Mutations in an antibody Fv directed at ribosomal protein S19 from Blastocystis

Target, ribosomal protein S19 from Blastocystis: MKNNYYDLILYQNILQNKKNLKTFKRNTIILPEFVDKIIYIYNGMQFRKIKITNQMIGTKIGQYCPTRKICKHKKN
Starting antibody, heavy chain (HC) then light chain (LC): VH: QVQLQQPGAELVKPGASVKLSCKASGYTFTNYLMHWVKQRPGRGLEWIGRIFPGNGDAKYNEKFKSKATLTVDKPSSTAYMQLSSLTSEDSAVYYCARDEYGYGGALAYWGQGTTVTVSS VL: QAVVTQESALTTSPGETVTLTCRSSTGAVAKRYLANWVQEKPDHLFTGLIGGTSNRLPGVPARFSGSLIGNKAALTITGAQTEDEAIYFCALKGKYSFVFGGGTKLTVL

Modelled complex:
Amino acid sequence: MKNNYYDLILYQNILQNKKNLKTFKRNTIILPEFVDKIIYIYNGMQFRKIKITNQMIGTKIGQYCPTRKICKHKKN
Amino acid sequence: QVQLQQPGAELVKPGASVKLSCKASGYTFTNYLMHWVKQRPGRGLEWIGRIFPGNGDAKYNEKFKSKATLTVDKPSSTAYMQLSSLTSEDSAVYYCARDEYGYGGALAYWGQGTTVTVSS
Amino acid sequence: QAVVTQESALTTSPGETVTLTCRSSTGAVAKRYLANWVQEKPDHLFTGLIGGTSNRLPGVPARFSGSLIGNKAALTITGAQTEDEAIYFCALKGKYSFVFGGGTKLTVL
């Protein structure tokens, strides 16, 4: 299995209409079945809550959960 | 090796019902959506619906909601589609196809189809 | 309900590059759908080629690729072979639906 574009457990949980949808696999492709679901995405430190929209279909879920922290001092 | 086995032909009378089978092997049946597709000469392909064998949840093309009923039998790894109140418009080849979500939701594997002929 | 449109027929030669397209009546393919491509060979032999608009399925030759060109999905065969003569269907996957195009008959002479 070489495909890093899916999370089998996430997909099955979505199809089963389960709650508390979480994933560690940032390269997961957002499928149409994900739309309107709330999914928690791990960024390496914590889970971030994302609501999936139609415009996200076909993109990788991790792009909505950045790993870089925002600078504390804007324009020092 | 993923395989989807369908009977080759069904001859049925108008007004009757038929239950088409699709026996899956080579993978975990309950993990993947199963789709059903209708093909008539000159009419292309029509999506009928799909079922998740893990929980039996089915979704239908609105055109087919009163015509088709999708079910599964988990112990035999078999998906079924019942077609009711048959007319000549139901004469077609019917396929099952397995969704492959790992590649963005693809109809990766197809049965060979069952030819349904509705004649009096 | 969306209408999916494909070229009815295309002719190519062995070694040539050919591109098949798939258009939705409801607008840009990328906004709501993931495109599928399937191949039909004689005796109703259907094989999936592409899912997720651009993801080649296992065992599909590298000469097949899927893409978006403007508002359309595209299947490109780079270096067509005689065994590629077939009917190619586009299918657009939505949340609870697939909508098929009319199919493109590809002739390789």

The structures and binding effects reported here were all computed; none was measured. Residues are numbered sequentially along each chain shown.

1. The first mutant carried HC F52→N in CDR-H2, and its predicted affinity was essentially unchanged from that of the starting antibody, which remained the reference. F52 had packed against target L15 and Q16. N52 gave up that contact and hydrogen-bonded to target Q12, which also gained a hydrogen bond from the backbone of HC N31. The hydrogen bond from HC N55 to the backbone of target L15 was lost. A polar side chain probably offset the lost aromatic packing by pairing with a polar target residue.

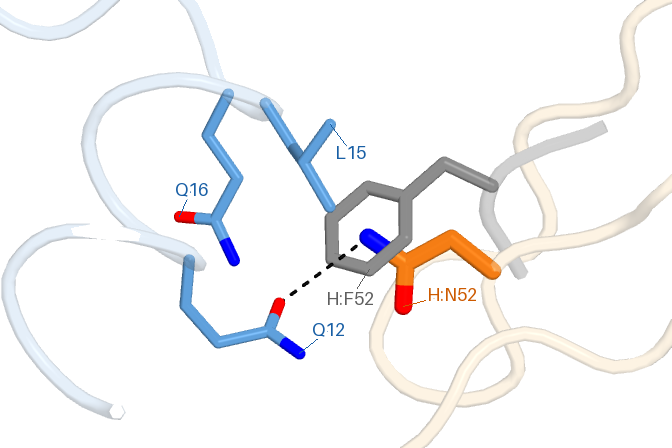
Close-up of HC F52→N with target residues Q12, L15 and Q16; the old side chain is gray, the new one orange and the target's residues blue. Only one of the repeated predictions is pictured each time, with dashes for its possible hydrogen bonds; a bond that most other predictions lack is treated as absent in the text.

2. LC K93→R, in CDR-L3, gave a mutant with higher predicted affinity than the reference, and it became the new reference. Both side chains packed on target P32 and formed a salt bridge with target E33. The positive charge that suits this acidic residue was therefore kept. Arginine is larger than lysine and can form more hydrogen bonds, which may have helped, but the listed contacts were the same and do not themselves explain the gain.

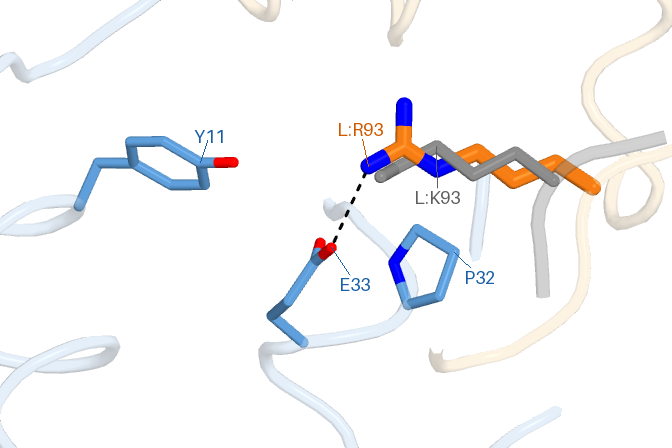
Close-up of LC K93→R with target residues Y11, P32 and E33.

3. With R93 in place, HC F52→V was tested in CDR-H2; predicted affinity was lower, and the reference was retained. V52 still packed on target L15 but no longer reached Q16. Elsewhere, HC L33 gained a contact with target E33, while LC K95 lost its packing on target P32. Valine is smaller than phenylalanine and, unlike asparagine, has no polar group to pair with Q12, so it probably replaced the lost contact with nothing.

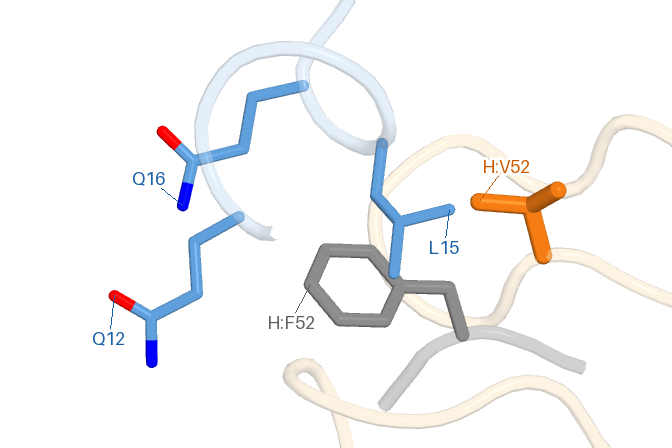
Close-up of HC F52→V with target residues Q12, L15 and Q16.

4. The next mutant combined HC G54→T in CDR-H2 with HC Y101→L in CDR-H3. Its predicted affinity was higher, and both mutations were carried into the new reference. G54 had made no lasting contact with the target; T54 made a slight one with Q16. Y101 had packed on target Y6, L8, Y11 and L31, whereas L101 kept only Y11 and L31. HC D99 no longer sat near the like-charged target E33, and LC K95 now packed on that residue. Less repulsion around E33 may have contributed, but the mutations were not separated, so neither can be credited alone.

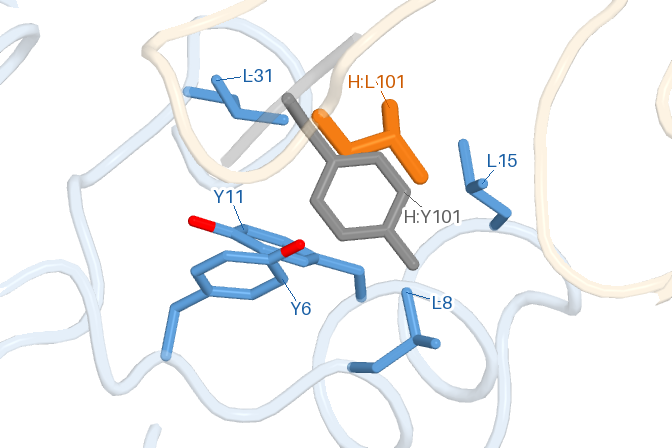
Close-up of HC Y101→L with target residues Y6, L8, Y11, L15 and L31.

5. HC L33→S in CDR-H1 and HC G102→L in CDR-H3 were introduced together. This mutant had lower predicted affinity and was not adopted. L33 had packed on target L15, which S33 only grazed. G102 had lightly touched target Y6, Y11 and I29, while L102 packed on Y6. The small, polar serine probably served the hydrophobic L15 less well than leucine, although the share of the loss due to each mutation is unknown.

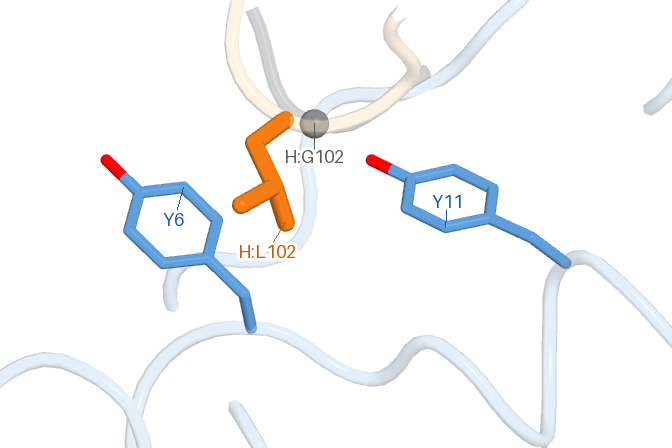
Close-up of HC G102→L with target residues Y6 and Y11.

6. Predicted affinity also fell with HC G104→I in CDR-H3, and the reference stayed in place. G104 had made slight contact with target I29 and L31; I104 made no lasting contact with the target. On the light chain, R32 moved onto target I57, and L34 exchanged G58 for P32. Isoleucine is hydrophobic, as are I29 and L31, so its bulk is the likelier problem at a position occupied by glycine.

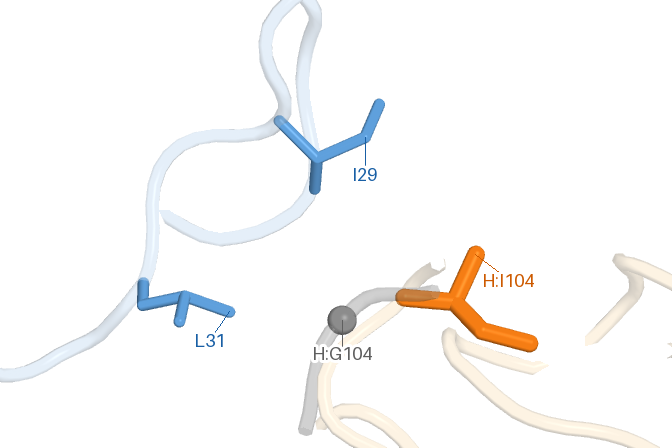
Close-up of HC G104→I with target residues I29 and L31.

7. In the mutant pairing HC N31→R in CDR-H1 with HC G102→I in CDR-H3, predicted affinity was lower than that of the reference, which was kept. N31 had packed on target L8 and hydrogen-bonded to Q12; R31 packed on Q12 without that hydrogen bond. I102 packed on target Y6 and Y11, which G102 had only brushed. The added hydrophobic contact evidently did not make up for the other changes, but the pair does not show which mutation did the harm.

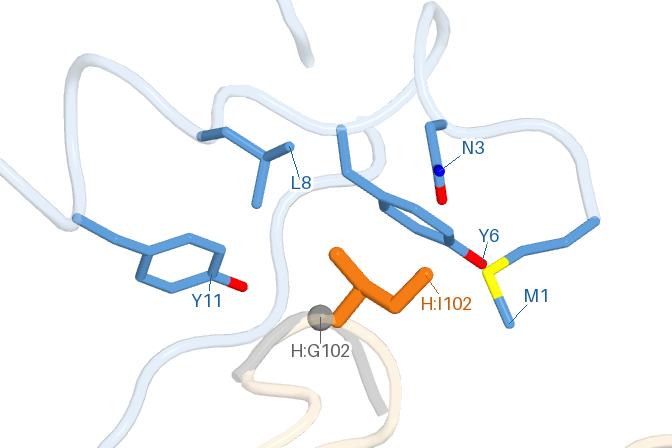
Close-up of HC G102→I with target residues M1, N3, Y6, L8 and Y11.

8. LC R56→K in CDR-L2 left predicted affinity about level with the reference, which was unchanged. Neither R56 nor K56 held a lasting contact with the target. Both side chains are positively charged, so a neutral result is unsurprising for such a conservative mutation away from the main contacts.

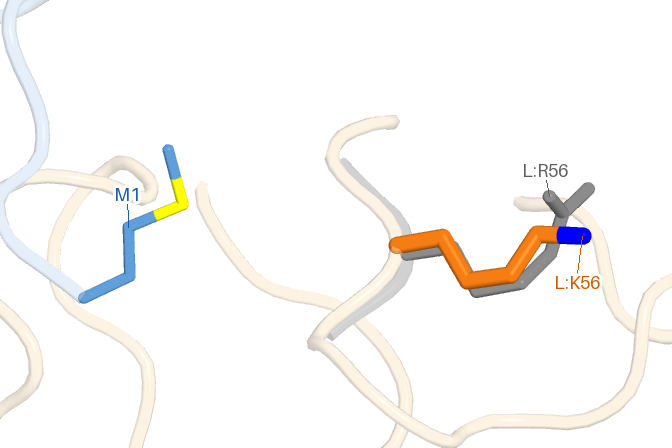
Close-up of LC R56→K with target residue M1.

9. LC L34→V in CDR-L1 likewise produced no real change in predicted affinity, and the reference was retained. L34 had packed on target I57 and G58, whereas V34 packed on P32. Around it, LC K95 exchanged its packing on target E33 for a hydrogen bond to the backbone of V35, and LC N55 packed on target I29. Valine is shorter but still hydrophobic, which probably allowed one nonpolar contact to stand in for another.

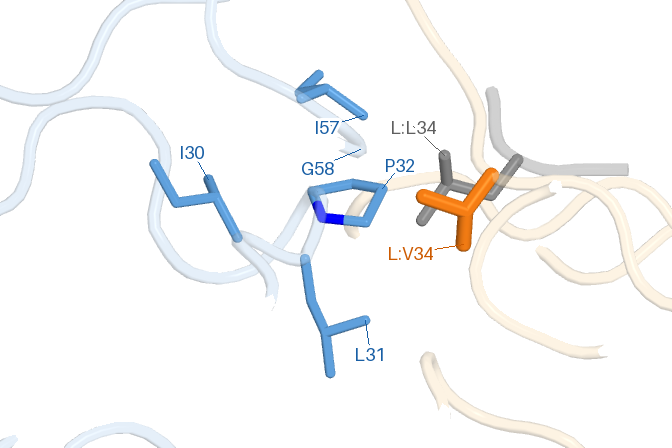
Close-up of LC L34→V with target residues I30, L31, P32, I57 and G58.

10. HC F52→L in CDR-H2 was then combined with LC R93→F in CDR-L3; predicted affinity was lower, and the reference did not change. L52 packed on target L8 and Q12, losing L15 and Q16. F93 packed on target L31, P32 and E33 but could not keep R93's salt bridge with E33. The modelled binding pose also shifted: HC R50 formed a new salt bridge with E33, while HC N31 lost its contacts with L8 and Q12. Loss of the charge at position 93 is a plausible contributor, though the pair and the shift prevent a firm assignment.

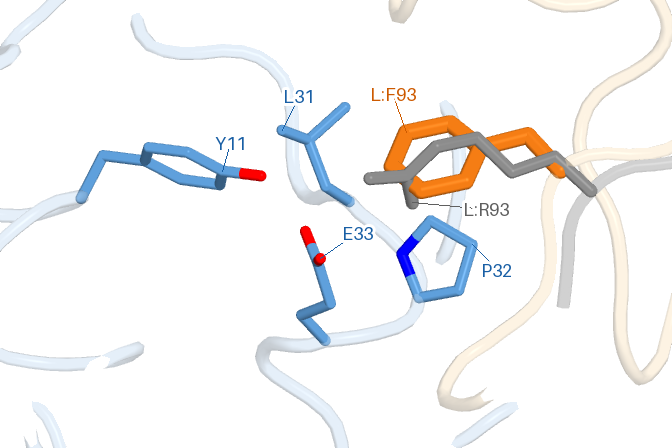
Close-up of LC R93→F with target residues Y11, L31, P32 and E33.

11. A single mutation in CDR-H2, HC N55→S, lowered predicted affinity, so the reference was kept. N55 had lightly touched target L15 and Q16; S55 lightly touched Q16 alone. Serine is also polar but smaller, and its shorter reach may account for the lost contact. The difference was small for a clear drop in rank, so the contacts explain it only in part.

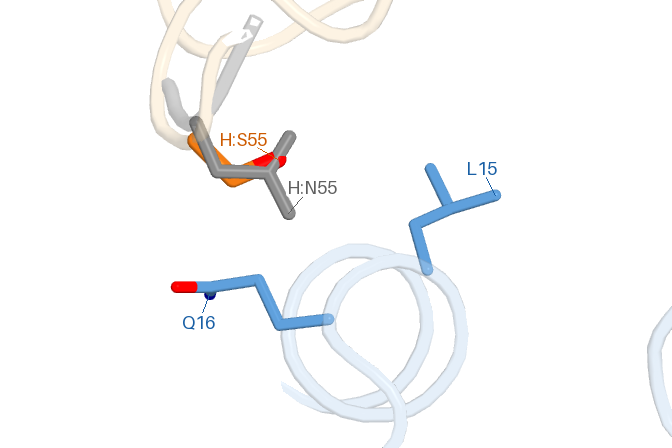
Close-up of HC N55→S with target residues L15 and Q16.

12. HC G102→E in CDR-H3 was tested alone, and its predicted affinity was lower than that of the reference, which remained in place. Where G102 had lightly touched target Y6, Y11 and I29, E102 packed on Y6. LC K95 gained a salt bridge with target D36 but lost its packing on E33, and HC Y32 no longer packed on target L8. A large, charged side chain probably suited this largely hydrophobic patch less well than glycine, despite the new contacts.

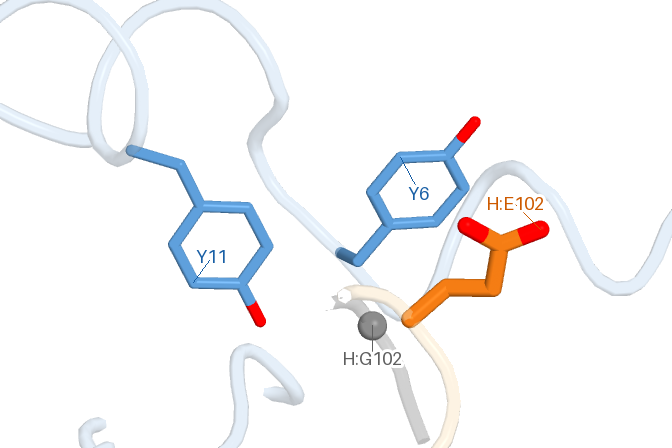
Close-up of HC G102→E with target residues Y6 and Y11.

13. LC L34→K in CDR-L1 and LC G94→L in CDR-L3 were made together, and predicted affinity was far lower; the reference was unchanged. L34 had packed on target I57 and G58, and G94 had lightly touched P32 and E33. The mutant could not be placed reliably on the target, so its new contacts cannot be read. A charged lysine in place of leucine beside hydrophobic I57 is a likely liability, but the contribution of G94→L remains unknown.

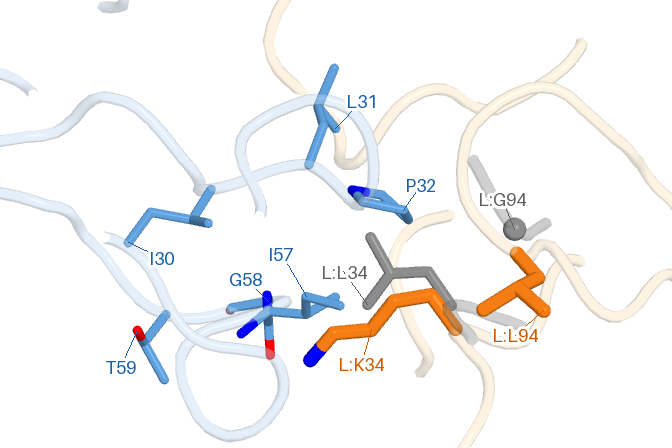
Close-up of LC L34→K and LC G94→L, laid onto the earlier design's pose, with target residues I30, L31, P32, I57, G58 and T59.

14. Two CDR-H2 mutations, HC F52→L and HC N55→F, were combined next. The mutant had lower predicted affinity and did not replace the reference. L52 packed only on target Q12, whereas F52 had also covered L15 and Q16. F55 packed on Q12 and Q16, and HC T54 gained a hydrogen bond to Q12. Against this, HC N31 lost its hydrogen bond to Q12 and HC Y32 its packing on L8. Moving the aromatic ring from position 52 to 55 probably left L15 less well covered, although the two effects were not isolated.

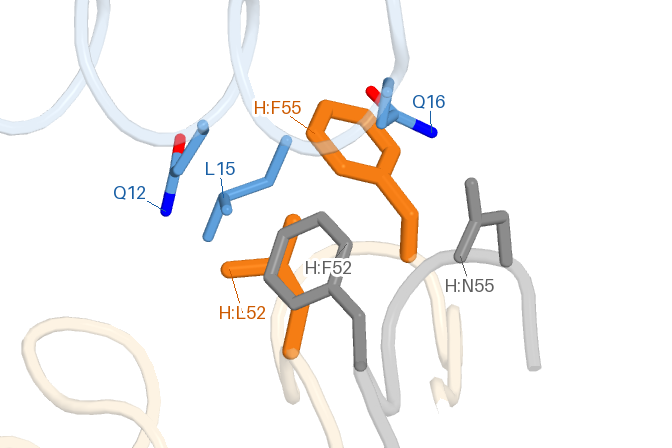
Close-up of HC F52→L and HC N55→F with target residues Q12, L15 and Q16.

15. HC N55→S was tested again, now with HC G104→A in CDR-H3, and predicted affinity was far lower than that of the reference, which was retained. S55 again touched only target Q16, while A104 packed on I29. HC N31 lost its hydrogen bond to Q12, HC Y32 its packing on L8, and HC F52 its packing on L15. Since N55→S alone had caused a smaller drop, G104→A probably added to the loss, even though alanine is only slightly larger than glycine.

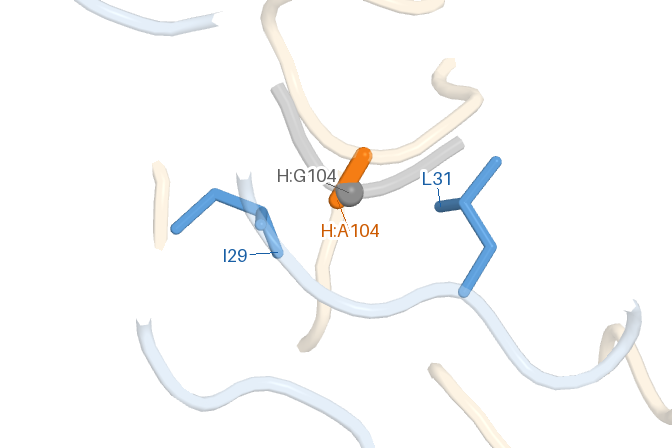
Close-up of HC G104→A with target residues I29 and L31.

The best design overall was the reference formed in the fourth mutant, carrying LC K93→R, HC G54→T and HC Y101→L. Its predicted affinity was far higher than that of the starting antibody.

Final antibody, heavy chain then light chain: VH: QVQLQQPGAELVKPGASVKLSCKASGYTFTNYLMHWVKQRPGRGLEWIGRIFPTNGDAKYNEKFKSKATLTVDKPSSTAYMQLSSLTSEDSAVYYCARDELGYGGALAYWGQGTTVTVSS VL: QAVVTQESALTTSPGETVTLTCRSSTGAVAKRYLANWVQEKPDHLFTGLIGGTSNRLPGVPARFSGSLIGNKAALTITGAQTEDEAIYFCALRGKYSFVFGGGTKLTVL

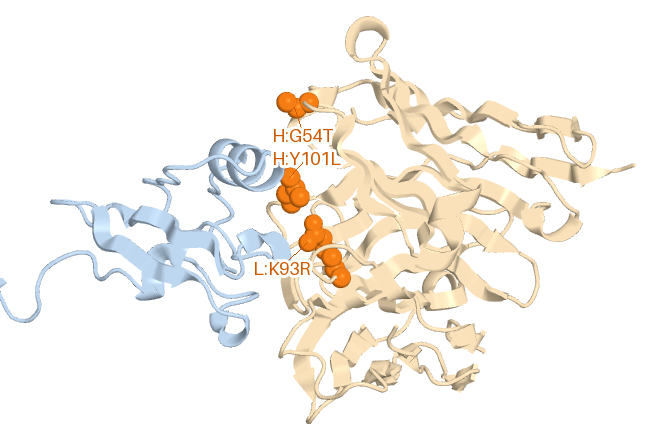
The whole final complex, with the target pale blue, the binder pale orange and the side chains that differ from the start shown as orange spheres.

The predictions favored a binder that covered target L15 with hydrophobic side chains, supplied polar partners for Q12 and placed positive charge beside E33. At HC 52, phenylalanine or asparagine was favored; valine was worse, and leucine appeared only in losing pairs. At LC 93, arginine was preferred to lysine, and the pair that removed the charge did worse. LC 34 tolerated leucine or valine, whereas lysine appeared only in a pair that fell sharply. HC N55 was preferred to serine. HC L33 and N31 made useful-looking contacts with L15 and with L8 and Q12, but their replacements were tested only in pairs. HC T54 and L101 were favored together, with their separate effects unresolved. Bulk was best avoided at HC G104, and glycine was also favored at HC 102, where larger side chains gained contact with Y6 without raising predicted affinity. More contact alone was thus a poor guide to a better predicted binder.